Engineer: The target is the divalent-cation tolerance protein CutA from Paracoccaceae: MTDDSPIALKVACPDTDIARTIASAAVGAGLAACGNIIPGVESVFQWQGKVERESEVLLWLTTRTSCLDRLVPLIRKHHPYDLPAITWSITGAEPETADWIKQTTR
The starting nanobody, numbered sequentially along its chain, is: EVQLVESGGGLVQAGGSLRLSCAASGFTISNSHVYWYRQAPGKEREWVAAILRDGTTIYADSVKGRFTISRDNSKNTVYLQMNSLKPEDTAVYYCNVREAVGPRSSASYWGQGTQVTVSS

The predicted pose of the binder on its target:
């Protein structure tokens, strides 16, 4: 509970409109410091025994560990998929960036 | 046949109110997330409000306290009540319905849009 590391969270979205909706909700609630929306993604994945391909938009959210319990449910609520791919990594951050993340989230 | 029809747009003076409707046919709107978006000339489409399939309502900061989204399942219709309208609310408003059709797939339906013009 005392370790509150910077988090890079990734979620695949069907298009820019959903990615923008999720990013706006997460930042507006103070659960992410920012969101980067990356269009032009081709996703390749297994579904029902076949390899599928889809055009998607990748949303990267900058947050911290203590926000995850609230951020993930918010993403799922806004996300139209039944099983959105939501993954994250613990990251380093230079000190002023880490301070900014802490100051802009809660 | 799946159709979404928005209605209720028009010209209104600043401070006024309008109620937009998004009527669905060919599917049950209560099983879907419903989003309202708007697009002003020369700008990108922006999210305004959503009502999720569990009934949760969510608003963009720019409209909180002024707009209310609701759903009437008996009429298969979602409404956007817009109060205290400002000139910056002028836009074409679009209803977007999304239904999960697989783990990483959703059907997306858009209406034709309805024009809202707020004069000063």
């Amino acid at each position: 509970m005392t370790d509150d590391s910077p988090i890079a969270l990734k979620v695949a979205c069907p298009d820019t409109d959903i990615a923008r909706t999720i990013a706006s909700a997460a930042v507006g609630a103070g659960l992410a410091a920012c969101g980067n929306i990356i269009p032009g993604v081709e996703s390749v994945f297994q579904w029902q025994g076949k390899v599928e391909r889809e055009s998607e938009v990748l949303l990267w959210l900058t947050t911290r560990t203590s926000c995850l319990d609230r951020l993930v449910p918010l993403i799922r609520k806004h996300h139209p998929y039944d099983l959105p791919a939501i993954t994250w990594s613990i990251t380093g951050a230079e000190p002023e960036t880490a301070d900014w993340i802490k100051q802009t989230t809660r | 046949e799946v159709q979404l029809v928005e209605s209720g747009g028009g010209l209104v003076q600043a401070g006024g109110s309008l109620r937009l409707s998004c009527a669905a046919s060919g599917f049950t709107i209560s099983n879907s997330h419903v989003y309202w978006y708007r697009q002003a000339p020369g700008k990108e489409r922006e999210w305004v409000a959503a009502i999720l399939r569990d009934g949760t309502t969510i608003y963009a900061d720019s409209v909180k306290g002024r707009f209310t989204i609701s759903r009437d399942n008996s009429k298969n219709t979602v409404y956007l009540q817009m109060n205290s309208l400002k000139p910056e609310d002028t836009a074409v408003y679009y209803c977007n319905v999304r239904e999960a059709v697989g783990p990483r797939s959703s059907a997306s339906y858009w209406g034709q849009g309805t024009q809202v013009t707020v004069s000063s």

Analyst: Every structure and outcome here reflects a computed prediction of the interface, not a laboratory measurement.

Engineer: Does L52N leave predicted binding unchanged?

Analyst: No, it goes up. In the binder's CDR2, Leu52 packs against target Lys77, whereas Asn52 hydrogen-bonds to that residue's backbone. A small polar group probably suits this exposed backbone. The mutant becomes the parent.

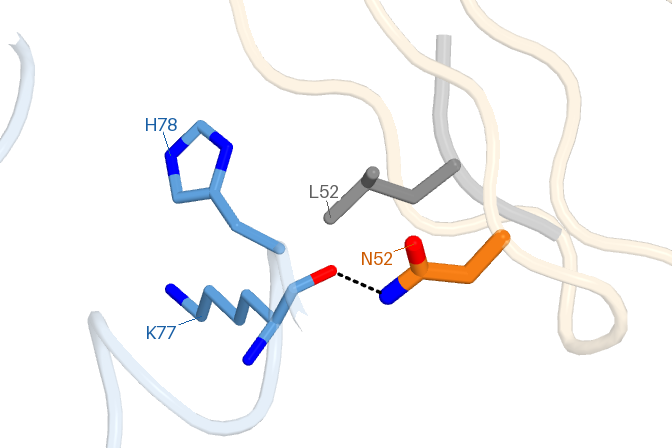
L52N beside target Lys77 and His78, with the old side chain gray, the new one orange and target residues blue. Dashes in these pictures mark polar contacts in a single prediction; the description keeps to bonds found in a majority of the models.

Engineer: Would you keep the T56F mutant or drop it?

Analyst: Keep it as the new parent; predicted binding improves greatly. Thr56 in CDR2 has no stable contact, but Phe56 lies against target Lys77, plausibly covering the greasy stem of the lysine. The binder's framework Trp47 also shifts from target His78 toward Ser24 and Ala25.

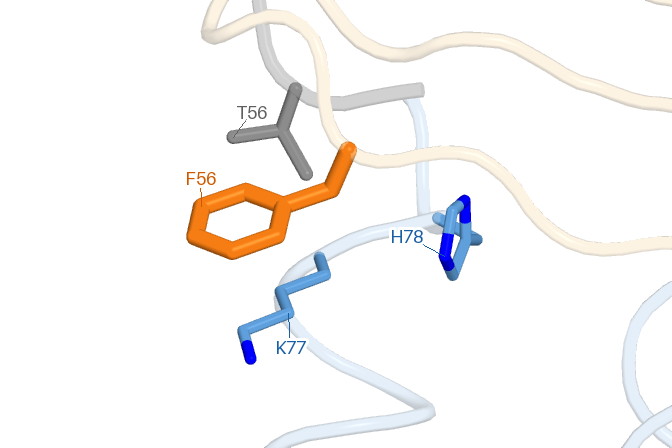
T56F with target Lys77 and His78.

Engineer: Does N52L/R98Y weaken or strengthen binding?

Analyst: It weakens predicted binding sharply, leaving no reliable pose. The binder gives up Asn52's hydrogen bond, and CDR3 loses Arg98, which forms a salt bridge with target Asp15 and packs against Ile18 and Pro80. The starting design docks with Leu52, so I suspect Tyr98 more, but it isn't tested alone.

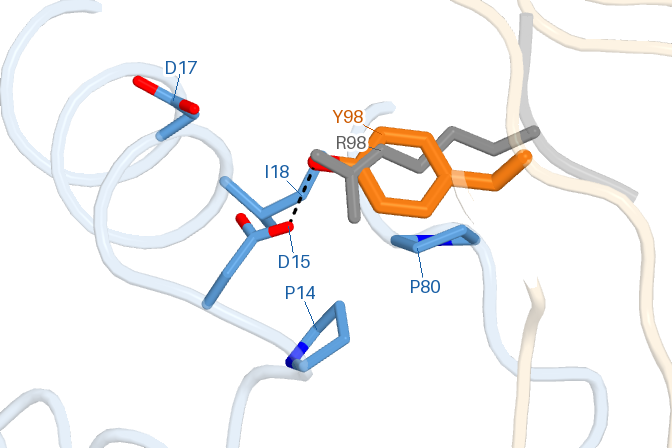
R98Y near target Asp15, Ile18 and Pro80.

Engineer: Weaker or stronger: the binder with F56S?

Analyst: Much weaker, by prediction. Where Phe56 rests on target Lys77, serine only grazes Lys77 and His78. Like the original threonine, it seems too short to cover this patch.

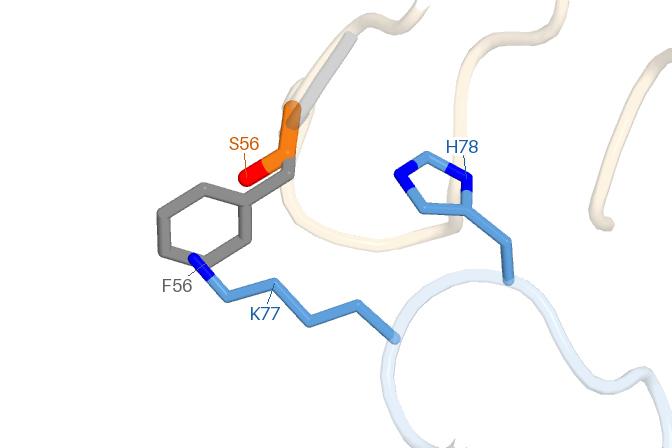
F56S with target Lys77 and His78.

Engineer: What does P103I/R104G do to affinity?

Analyst: It lowers predicted affinity steeply, and no convincing pose remains. In the parent's CDR3, Pro103 packs against target Trp47 and makes backbone hydrogen bonds with Asp82 and Leu83. Arg104 pairs with target Glu56 and lies against Phe45 and Tyr81. Losing a rigid proline while adding a flexible glycine may loosen the loop, though the two effects can't be separated.

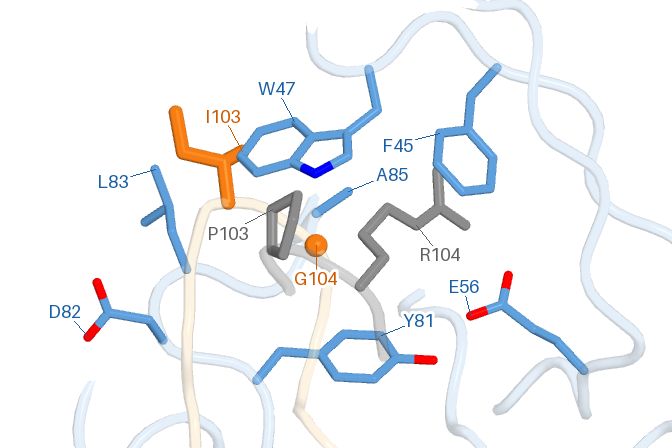
P103I/R104G among target Phe45, Trp47, Glu56, Tyr81, Asp82 and Leu83.

Engineer: Does S106A leave predicted binding unchanged?

Analyst: Yes, essentially. Ser106 in CDR3 only brushes target Pro14, Pro80 and Tyr81, and alanine settles against Pro80. The hydroxyl appears dispensable, and the parent stays.

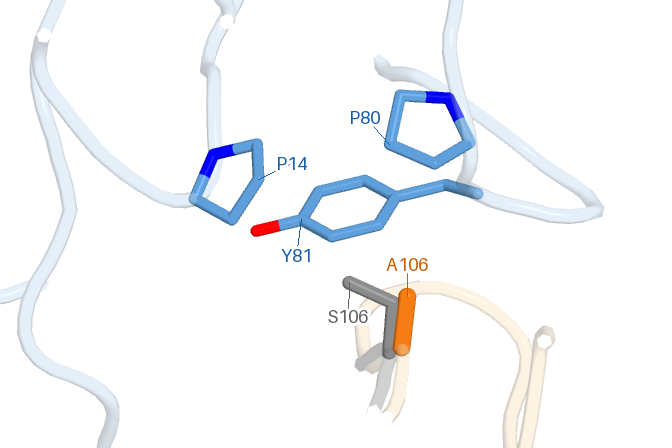
S106A near target Pro14, Pro80 and Tyr81.

Engineer: Would you keep Y35S or drop it?

Analyst: Drop it; predicted binding suffers badly. Tyr35 in CDR1 packs against target Ile18 and Thr21 and hydrogen-bonds to the His78 backbone, while serine holds on to nothing. The binder's Tyr37 and Trp47 lose contacts too, suggesting the ring helps seat the neighboring framework.

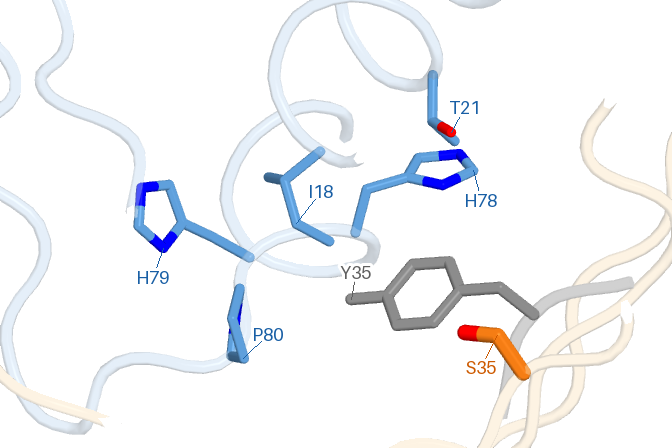
Y35S with target Ile18, Thr21 and His78.

Engineer: Does Y35L/A100M weaken or strengthen binding?

Analyst: It weakens it greatly in the prediction, with no dependable pose. Leucine is hydrophobic but lacks Tyr35's reach and hydroxyl. Ala100 in CDR3 hardly meets target Pro80 and Asp82, and methionine's effect there is unknown. Losing the tyrosine could be enough, given Y35S.

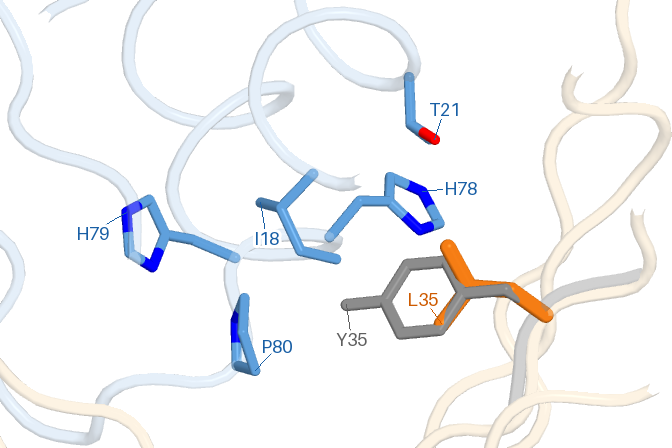
Y35L laid onto the parent's pose, near target Ile18, Thr21 and His78.

Engineer: Weaker or stronger: the binder with R53L/T57S?

Analyst: Neither; predicted binding is about level, so the parent stays. In CDR2, Leu53 gives up Arg53's salt bridge to target Asp82, while serine at 57 skims target His78 just as threonine does. That bridge seems to contribute little.

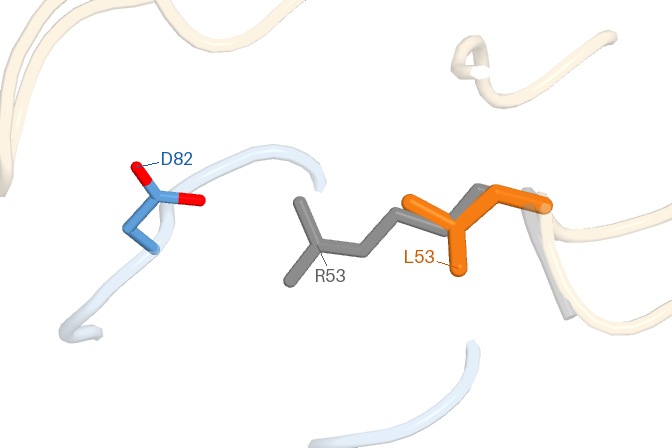
R53L with target Asp82.

Engineer: What does Y35N/I58H do to affinity?

Analyst: It lowers predicted affinity severely, and the pose becomes uncertain. The binder loses both the Tyr35 ring and CDR2's Ile58, which nestles against target Ala25, Leu74 and His78. The result fits the other Tyr35 replacements, so it says little about histidine at 58.

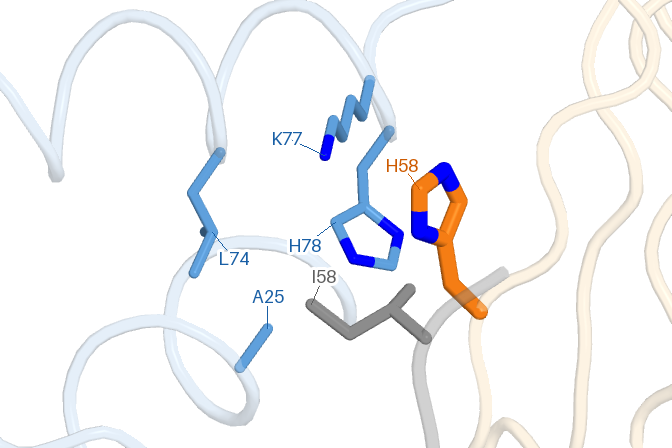
I58H near target Ala25, Leu74 and His78.

Engineer: Does R98K leave predicted binding unchanged?

Analyst: No, it goes down. Lysine keeps the salt bridge to target Asp15 and the packing on Ile18 and Pro80, so the contacts don't explain the drop. Arginine's broad, flat charged group may simply fit better.

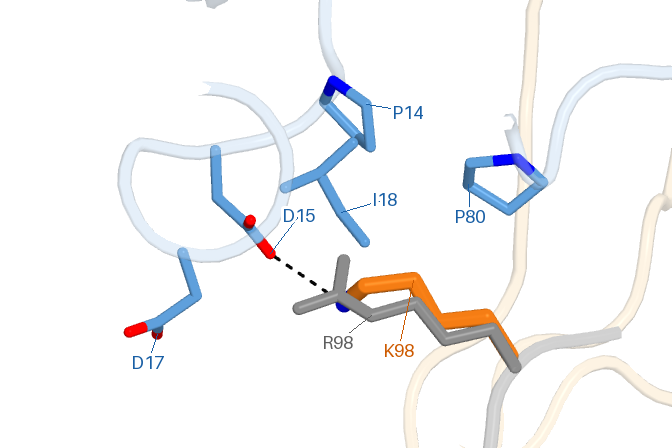
R98K with target Asp15, Ile18 and Pro80.

Engineer: Would you keep H33Q or drop it?

Analyst: Drop it; predicted binding falls a long way. His33 in CDR1 rests against target Pro80, and with glutamine no trustworthy pose emerges. A more flexible side chain may fit poorly here, but that is conjecture.

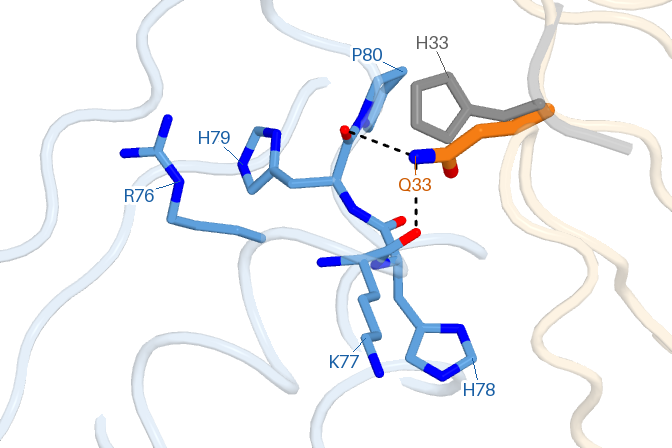
H33Q beside the target stretch from Arg76 to Pro80.

Engineer: Does H33F weaken or strengthen binding?

Analyst: It weakens predicted binding greatly. Phenylalanine touches target Lys77, His78 and His79 as well as Pro80, while the binder's Ile58 loses target Leu74. Despite the wider contact, a nonpolar ring may cover backbone groups without offering them a hydrogen bond.

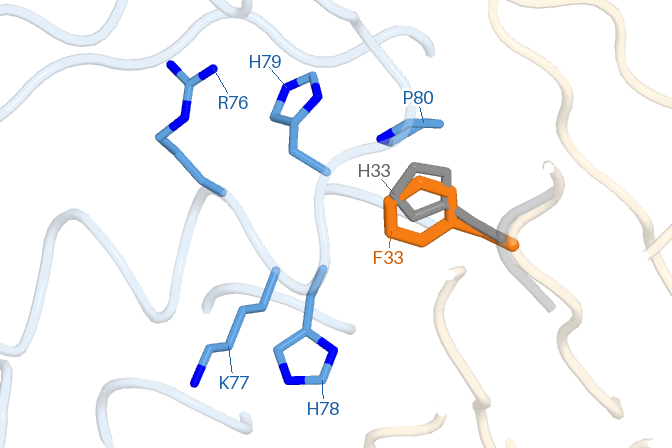
H33F against target Lys77, His78, His79 and Pro80.

Engineer: Weaker or stronger: the binder with A100Y/P103Y?

Analyst: Weaker, as modelled. Tyr100 reaches target Asp82, and Tyr103 packs against target Phe45, Trp47 and Leu83, but Pro103's backbone hydrogen bonds to Asp82 and Leu83 disappear. Added bulk may not repay that loss, though neither substitution is isolated.

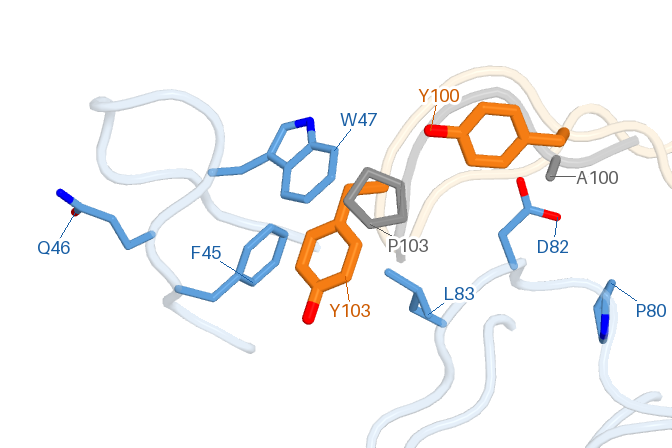
A100Y/P103Y near target Phe45, Trp47, Asp82 and Leu83.

Engineer: What does I58L do to affinity?

Analyst: Nothing meaningful; predicted affinity holds steady. Leucine meets the same target residues, Ala25, Leu74 and His78, so branching appears unimportant here. The parent keeps Ile58.

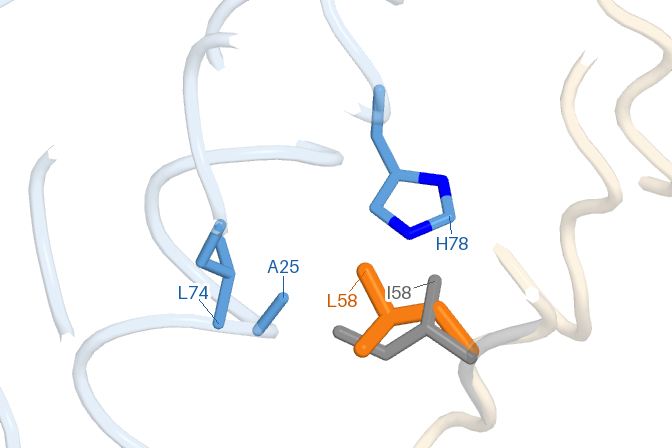
I58L with target Ala25, Leu74 and His78.

Engineer: Does H33N leave predicted binding unchanged?

Analyst: Yes, roughly, and the parent stays. Asparagine trades His33's packing on target Pro80 for a hydrogen bond to the His79 backbone. Asparagine and histidine both carry a nitrogen at the same short distance from the main chain, which may explain why they suit this site better than glutamine or phenylalanine.

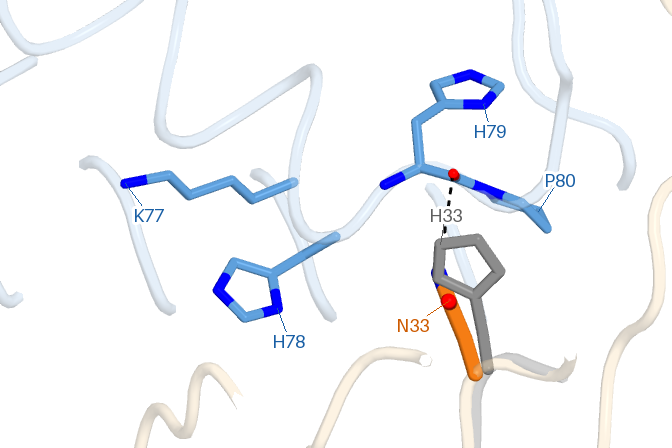
H33N near target His79 and Pro80.

Engineer: Would you keep I58D/S105R or drop it?

Analyst: Keep it; predicted binding improves, making this the parent. Asp58 gives up Ile58's contacts with target Ala25 and Leu74 but hydrogen-bonds to His78 while still packing against it. In CDR3, Ser105 only grazes target Glu54 and Tyr81, whereas Arg105 forms salt bridges with Glu52 and Glu54 and lies against target Trp47. Both look chemically well matched, and neither can take the credit alone.

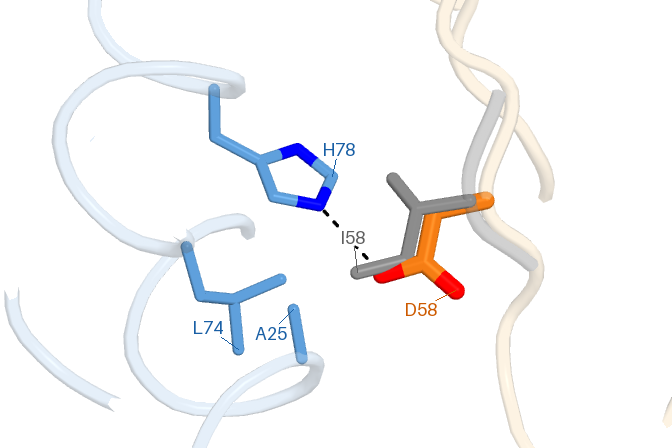
I58D with target Ala25, Leu74 and His78.

Engineer: Which design comes out best, and what does this target want?

Analyst: The best carries L52N/T56F/I58D/S105R and is predicted to bind far better than the start, with a confidently modelled interface: EVQLVESGGGLVQAGGSLRLSCAASGFTISNSHVYWYRQAPGKEREWVAAINRDGFTDYADSVKGRFTISRDNSKNTVYLQMNSLKPEDTAVYYCNVREAVGPRRSASYWGQGTQVTVSS

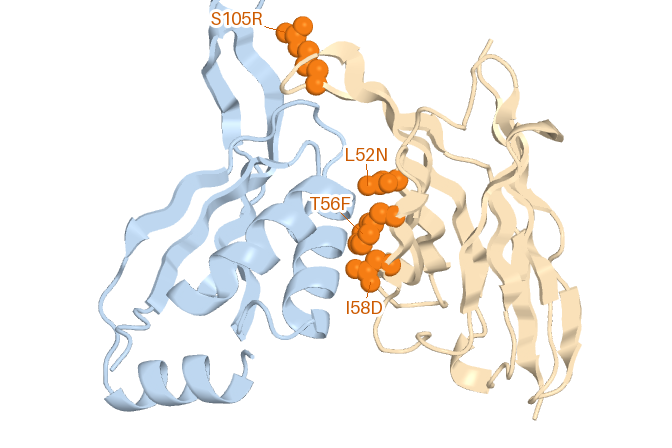
The final complex, with the target pale blue, the binder pale orange and side chains that differ from the start as orange spheres.

Analyst: Around target residues 77 to 80, the predictions favor Tyr35 and compact polar side chains that can reach the backbone: Asn52, and histidine or asparagine at 33. They also favor a large ring at 56 to cover target Lys77. Position 58 accepts isoleucine or leucine, or aspartate when accompanied by Arg105.

In CDR3, they favor arginine at 98 facing target Asp15, and keeping Pro103 and Arg104, with Arg104 and Arg105 meeting the glutamates on the target's strands. Binder framework residues Tyr37, Glu44, Arg45, Trp47 and Trp110 line the target helix running through Asp17 and Thr21, though they go untested. Positions 53, 57 and 106 look tolerant.

The predictions argue against replacing Tyr35, shrinking Phe56, putting glutamine or phenylalanine at 33, or using lysine at 98. They also caution against adding bulk at the expense of backbone hydrogen bonds, since a mutant can touch more of this target and still fare worse.